# Side-chain requirements of a nanobody against a RelE/StbE toxin

The target was the addiction module RelE/StbE family toxin from *Rhizobium*.

Target sequence: MPSVRLTQHALRDLERMRAFLRSKNAAAAKKASTKIVQTIQMLSSQPDMGRPIEDSQRGLRELIVRFGHDGYVVLYQYIGEEVLIAAIRHGREDGYK

Starting nanobody, numbered sequentially along the chain: EVQLVESGGRLVRTGGSLRLSCAASGDTFRILFMGWFRQAPGKEREVVAEIGVSGGSTWHADFVKGRFTISRDNAKNTVYLQMNSLKPEDTAVYYCAALALLIRERNVEHWGQGTQVTVSS

Folding the sequences together gives this model.
């Protein structure tokens, strides 16, 4: 099974999103964060489940996390025995920050 | 597996202070958030405070702001809850919780067994 790691950038994205939701609804913040991390954990057994991104970098994929109206998108790289979570965004964001 | 062990709960008088500790062990290098929840008799479990592992961000529920402070020792994978100006309504079982990413485990939410805090008038 490949190892799954979050980059510092992805960790900051997750903390930013949890903080934003917590300012509005602490229960929603917890549920959203749990759903994102559960979906990321699935990559340890199904590392190819995300969609490949058109090729400017090898092994990049996007994984859709269904939650609420817009959900979240996880950008990750799968190469060899490693899954690296590069960024996380809300479904309405125009890109990764 | 992550194991969370709370300690520090006891009987204190109104206005007193207490520090709770939660030590995480096992595959703990993948903890993303840690926090404290509480459950009073006849009530639902509620979040008290949370702390992020990477950025050190903290959050506290409105009913404890100014009185409780969550903090963390990253070197020991330990979180603390400093509880000041305690009131009888703070009486509850306090649970440590973690949101963690583990290679061999699908469950990402982990809970301690709880520590009893009782505040007498």
């Amino acid at each position: 099974m490949p190892s799954v790691r979050l980059t510092q950038h992805a960790l900051r994205d997750l903390e930013r999103m949890r903080a934003f939701l917590r300012s509005k609804n602490a229960a929603a913040a917890k549920k959203a964060s749990t759903k994102i991390v559960q979906t990321i954990q699935m990559l340890s057994s199904q590392p190819d489940m995300g969609r490949p991104i058109e090729d400017s970098q090898r092994g990049l994929r996007e994984l859709i996390v269904r939650f609420g109206h817009d959900g979240y998108v996880v950008l990750y790289q799968y190469i060899g025995e490693e899954v690296l979570i590069a960024a996380i965004r809300h479904g309405r964001e125009d890109g990764y920050k | 597996e992550v194991q969370l062990v709370e300690s520090g709960g006891r009987l204190v008088r109104t206005g007193g202070s207490l520090r709770l500790s939660c030590a995480a062990s096992g595959d703990t290098f993948r903890i993303l958030f840690m926090g404290w929840f509480r459950q009073a008799p006849g009530k639902e479990r509620e979040v008290v405070a949370e702390i992020g592992v990477s950025g050190g961000s903290t959050w506290h529920a409105d009913f404890v702001k100014g009185r409780f402070t969550i903090s963390r020792d990253n070197a020991k994978n330990t979180v603390y809850l400093q509880m000041n100006s305690l009131k009888p309504e703070d009486t509850a079982v306090y649970y440590c919780a973690a949101l963690a990413l583990l290679i061999r485990e699908r469950n990402v939410e982990h809970w301690g067994q709880g520590t009893q805090v009782t505040v007498s008038s």

All structures and outcomes below were predicted rather than measured, and real binding may differ.

## Contacts across the three binding loops

The first round made two changes in the binder's CDR3, L101Q and V108L. L101 had packed against target V4, V37, I40 and Q41, and V108 against target V37, Q38 and Q41. The pair was computed to be strongly unfavorable. No reliable pose emerged; a polar amide may have suited this largely hydrophobic patch poorly, or the leucine may have crowded it.

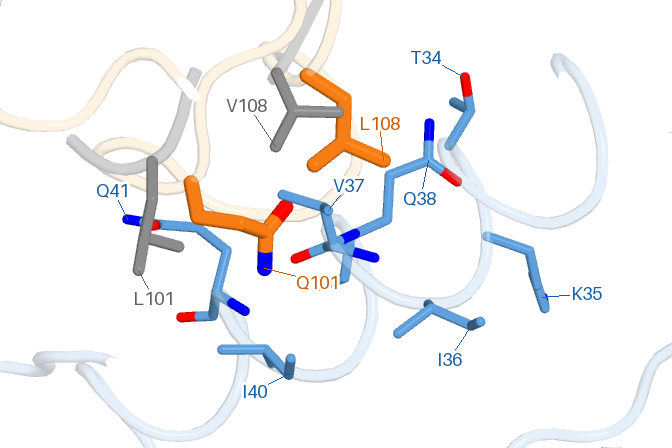
L101Q and V108L are overlaid on the earlier pose near target V37, Q38 and Q41, with old side chains gray, new ones orange and target residues blue. In every panel, a dashed line is a polar contact in that particular model; the text follows the consensus of the predictions, so the two can differ.

Round 2 introduced R30N and F33S in CDR1, where R30 had hydrogen-bonded to the target's V4 backbone and F33 had rested on its L14, E15 and R18. The variant was predicted to bind far worse and could not be placed confidently. Both replacements were shorter and perhaps failed to reach their partners.

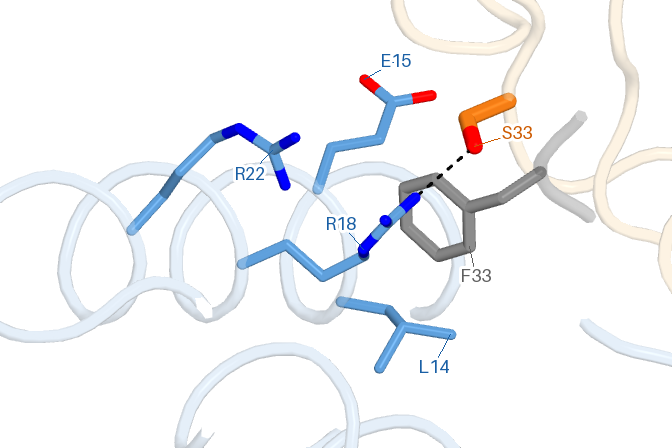
F33S is shown beside target L14, E15, R18 and R22.

In CDR2, round 3 combined S54D, at a serine lying against target L11, with G55E, at a glycine grazing target E15. It underperformed badly in silico. The pose was uncertain, but two new carboxylates near E15 would plausibly be repelled.

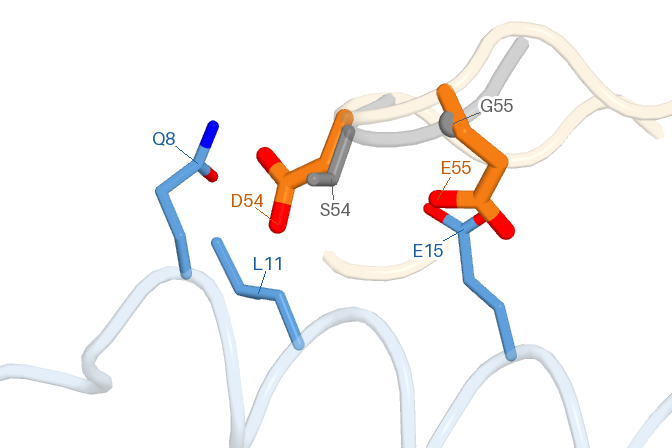
S54D and G55E are overlaid on the earlier pose near target Q8, L11 and E15.

Round 4 paired G55S, beside target E15, with V108P, at the valine touching target V37, Q38 and Q41. The variant was predicted to bind far better and became the working design. Binder S55 hydrogen-bonded to E15, P108 settled against target T34, V37 and Q38, and binder R106 gained a backbone hydrogen bond to Q41. The added bonds, a loop stiffened by proline, or both could explain the gain.

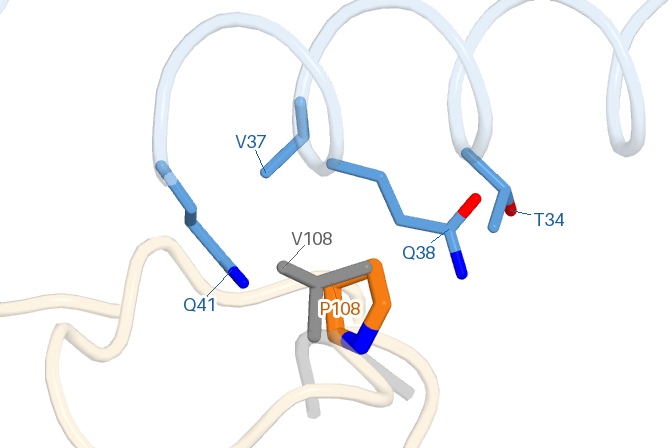
V108P is shown with target T34, V37, Q38 and Q41.

## The salt bridges and their neighbors

Round 5 made F33D and E50D. The binder's ring had covered target L14, E15 and R18, while its E50 formed salt bridges with target R18 and R22. The result was computed to be highly unfavorable, with no dependable pose. Aspartate presumably offered neither the ring's surface nor glutamate's reach.

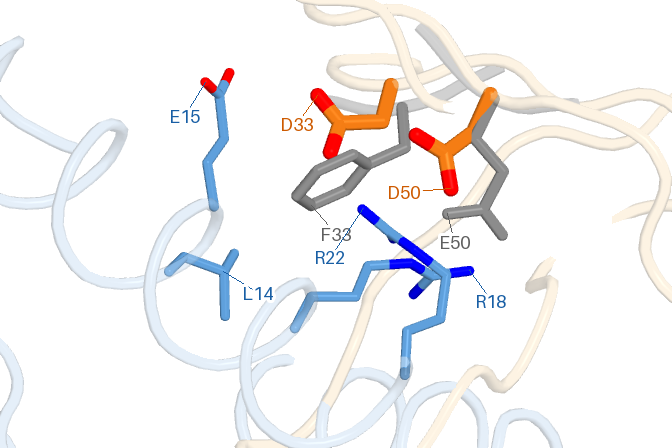
F33D and E50D are overlaid on the earlier pose near target L14, E15, R18 and R22.

In round 6, R30W replaced the arginine originally bonded to target V4, and E109Q replaced a glutamate that paired with target K30 and hydrogen-bonded to T34. Predicted binding was much worse, and the interface was unresolved. A lost salt bridge and a bulky indole were both possible causes.

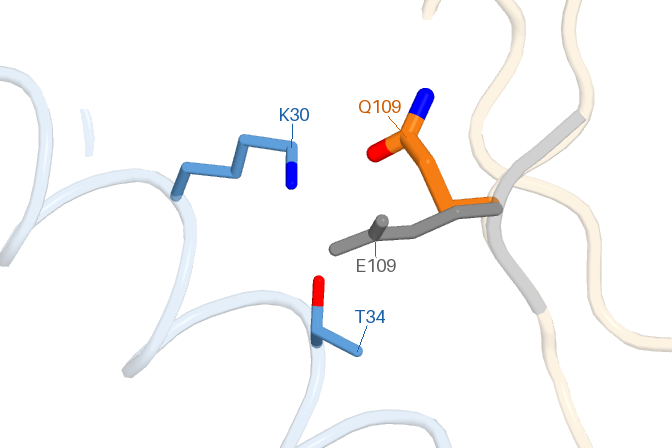
E109Q is shown beside target K30 and T34.

Round 7 combined F33S with the reversion P108V, altering the binder's contacts with target L14, E15 and R18 and with target T34, V37 and Q38, respectively. It greatly underperformed in silico and gave no trustworthy pose. Since valine had been accommodated in the starting design, suspicion fell on the missing ring, although the reversion may also have mattered.

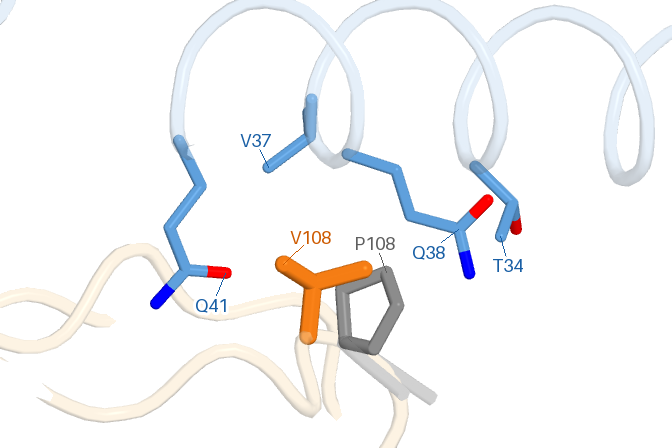
P108V is shown with target T34, V37, Q38 and Q41.

Round 8 applied S55E to the serine bonded to target E15, and P108S to the proline on target T34, V37 and Q38. This pair was predicted to bind far worse. Binder E55 lay against target R12 and E15, with a backbone hydrogen bond to the latter, while S108 only skimmed the helix and R106 lost its bond to target Q41. Adjacent negative charges and thinner packing were both likely costs.

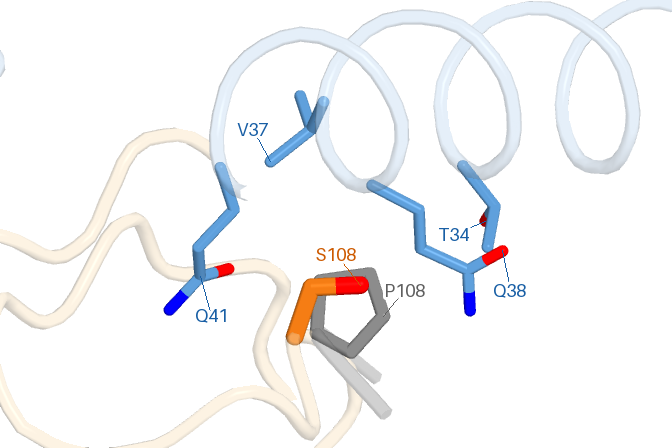
P108S is shown with target T34, V37, Q38 and Q41.

## CDR3 around target Q41

Round 9 introduced L102V and R106G at two binder residues that each made a backbone hydrogen bond to target Q41. The variant outperformed the working design in silico and replaced it, carrying G55S and V108P forward. Both bonds persisted, V102 added packing against Q41, and binder S54 gained a backbone bond to target E15. However, binder L101 lost contact with target V37 and I40, and E105 lost its backbone bond to Q41. Smaller side chains may have let the loop reseat, though these mixed contacts did not clearly explain the gain.

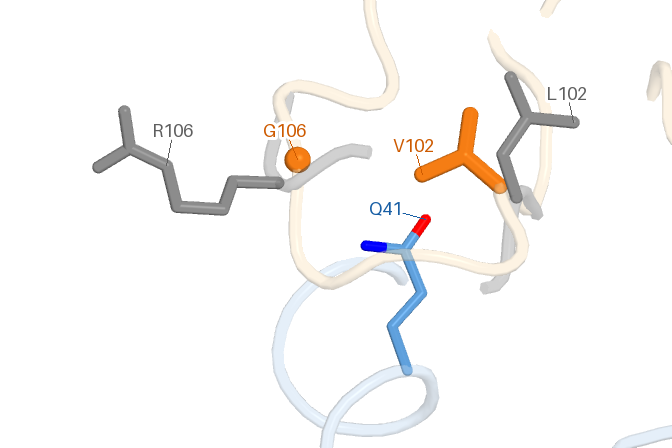
L102V and R106G are shown around target Q41.

## Packing against the target helices

Round 10 tested L32M, at a leucine touching target V37, and F33V, at the ring on target L14, E15 and R18. It was computed to be unfavorable. Binder M32 reached L11 and L14 as well as V37, but V33 retained only R18. Methionine's extra reach apparently did not make up for the ring.

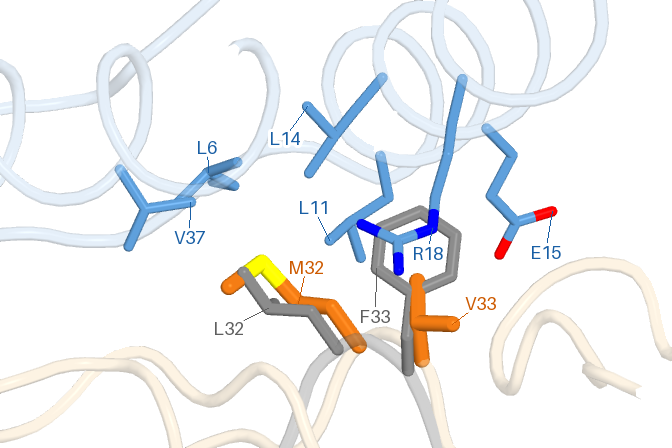
L32M and F33V are shown among target L11, L14, E15, R18 and V37.

F33V removed the same ring in round 11, alongside R30M at an arginine that by then only brushed target V4. Predicted binding was far worse. Again V33 touched only target R18, while binder M30 grazed target L11 and binder L32 gained target L14. Reduced packing probably contributed, but the contacts left the larger drop than in round 10 unexplained.

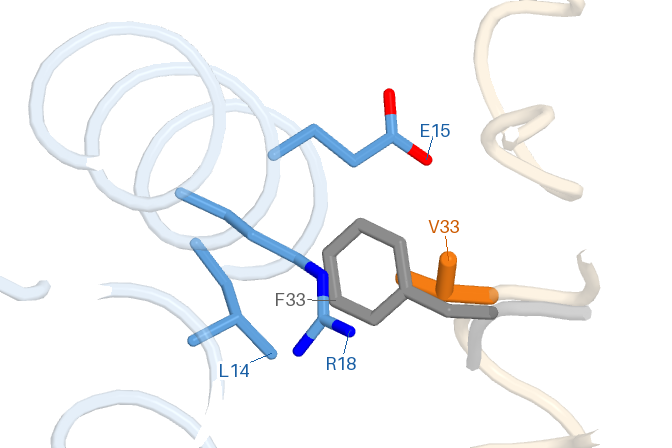
F33V is shown beside target L14, E15 and R18.

Round 12 made L99D and P108Y. The binder's leucine had sat on target S33, T34 and V37, sharing the latter two with the proline, which also touched Q38. The variant underperformed severely in silico, without a credible pose. Burying a charge or fitting a large ring there could each have disrupted the packing.

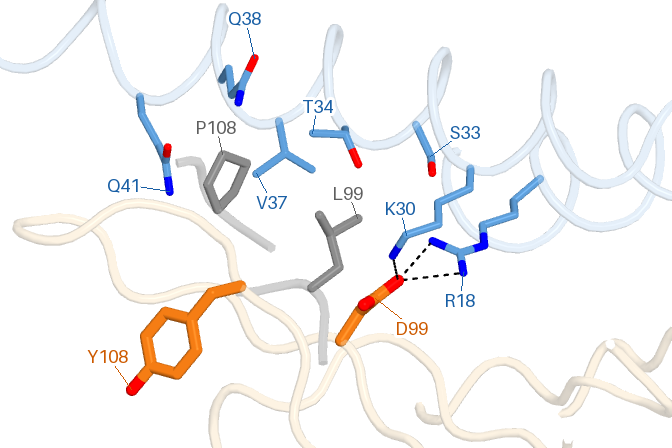
L99D and P108Y are shown near target S33, T34, V37 and Q38.

Round 13 joined F33Y, over target L14, E15 and R18, with W59D, at a tryptophan lying against target R22. The combination was computed to be very unfavorable. Yet Y33 kept its packing and hydrogen-bonded to the E15 backbone, and D59 formed a salt bridge with R22. The contacts did not explain this result; the cost of stripping water from new polar groups may have outweighed their bonds.

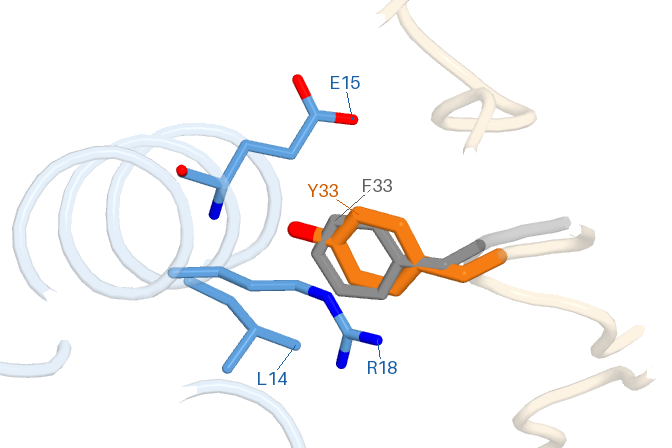
F33Y is shown beside target L14, E15 and R18.

## Charge and space along the helices

In round 14, I103L altered a residue in marginal contact with target S44, and E109R reversed the charge facing target K30 and T34. The variant was predicted to bind much worse. Binder L103 made no stable contact, and R109 lay against the positive K30, suggesting repulsion. In CDR2, S54 and S55 lost their backbone bonds to target E15, and S54 also left target L11.

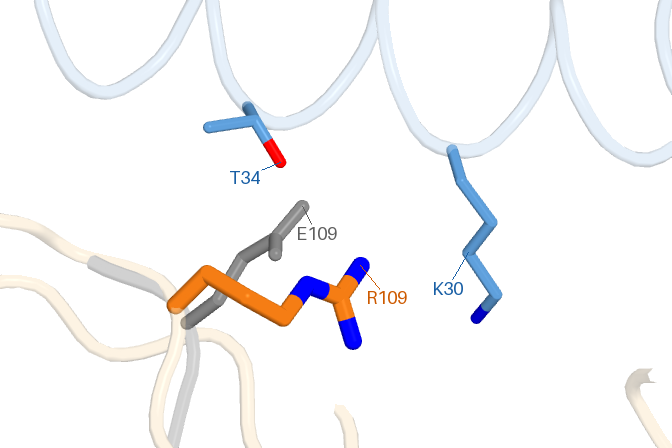
E109R is shown beside target K30 and T34.

Round 15 introduced S54W and E105L. Binder S54 had bonded to target Q8 and E15 and touched L11, while E105 had packed against target M42 and hydrogen-bonded to S45. The pair heavily underperformed in silico, and its placement was uncertain. Tryptophan may have been too large, and both changes removed side-chain hydrogen bonds.

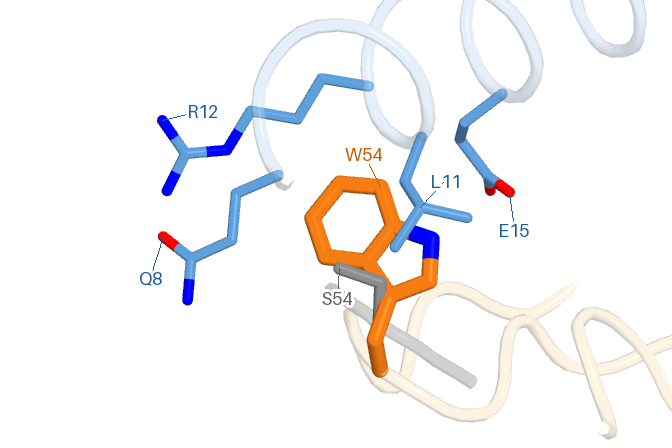
S54W is shown among target Q8, L11, R12 and E15.

Round 16 used E50Q to neutralize the partner of target R18 and R22, while G52K added a side chain where glycine had scarcely met target E15. Predicted binding fell sharply, with no reliable complex. Lost salt bridges, or a long cation near the arginines, could have been responsible.

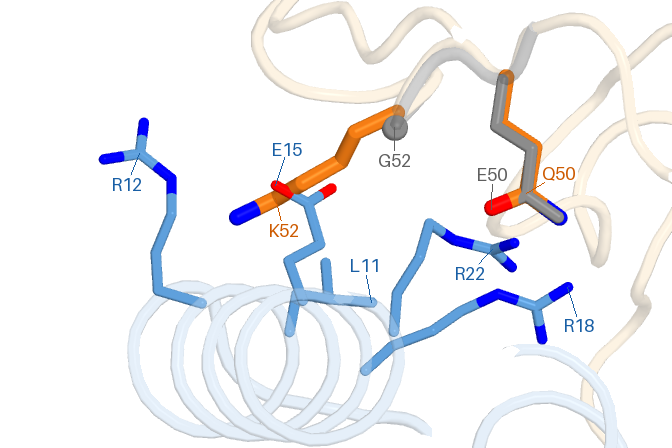
E50Q and G52K are overlaid on the earlier pose near target E15, R18 and R22.

Round 17 placed phenylalanines at two sites, E50F opposite target R18 and R22 and P108F on target T34, V37 and Q38. This was computed to be strongly unfavorable. No pose was convincing, perhaps because charge pairing was lost and both rings demanded extra room.

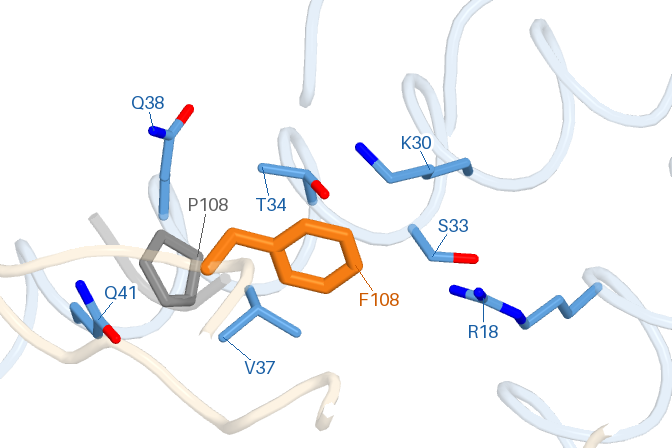
P108F is overlaid on the earlier pose near target T34, V37 and Q38.

In round 18, W59E replaced the indole against target R22, and P108H the proline against target T34, V37 and Q38. The variant was predicted to bind far worse, with no well-defined pose. It echoed earlier results with an acid at 59 or an aromatic ring at 108, although neither was tested alone.

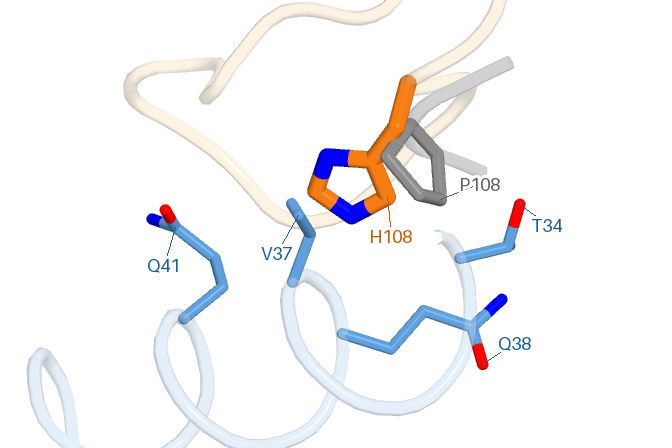
P108H is shown with target T34, V37, Q38 and Q41.

Round 19 combined S55K, at a serine touching target R12 and bonded to E15, with L99V, over target S33, T34 and V37. It underperformed by a wide margin in silico and could not be positioned reliably. Lysine may have been repelled by R12, and valine may have been too short to fill the leucine's place.

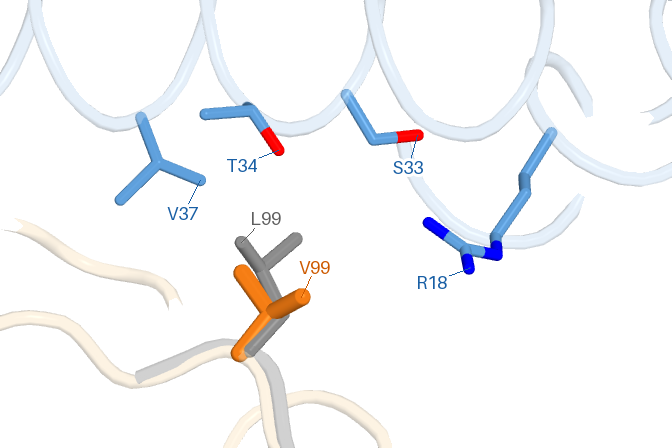
L99V is shown with target R18, S33, T34 and V37.

## The interface as a whole

The best design was that of round 9, carrying G55S, L102V, R106G and V108P. It had a confidently modelled interface and was predicted to bind far better than the start.

Final sequence: EVQLVESGGRLVRTGGSLRLSCAASGDTFRILFMGWFRQAPGKEREVVAEIGVSSGSTWHADFVKGRFTISRDNAKNTVYLQMNSLKPEDTAVYYCAALALVIREGNPEHWGQGTQVTVSS

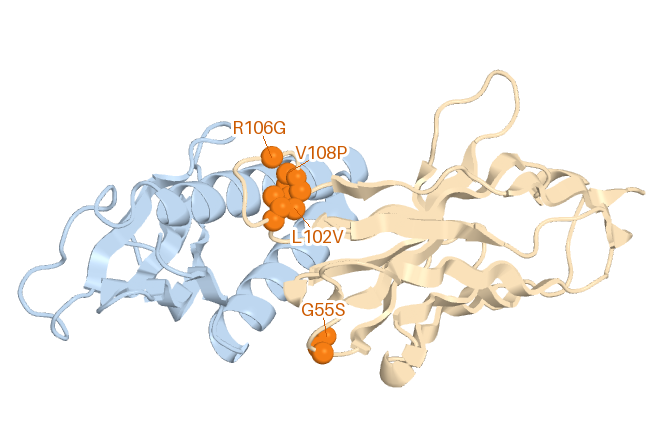
The final complex is shown with the target pale blue, the binder pale orange and side chains differing from the start as orange spheres.

Because changes always came in pairs, preferences at single positions remained inferences. Along the target helix from Q8 to R22, the predictions favored a binder with phenylalanine at 33, glutamate at 50 facing R18 and R22, tryptophan at 59, and small hydrogen-bonding serines at 54 and 55.

Along the target helix from K30 to S45, they favored leucine at 99, compact proline at 108 and glutamate at 109 opposite K30. Binder V102 and G106 held target Q41 through backbone bonds, while binder L32, L101, E105 and the framework residues F37 and W111 completed the surface.

The predictions disfavored variants that shrank residue 33, removed either salt-bridging glutamate, put charge or bulk at 52, 54 or 55, placed acids at 59 or 99, or set an aromatic ring at 108.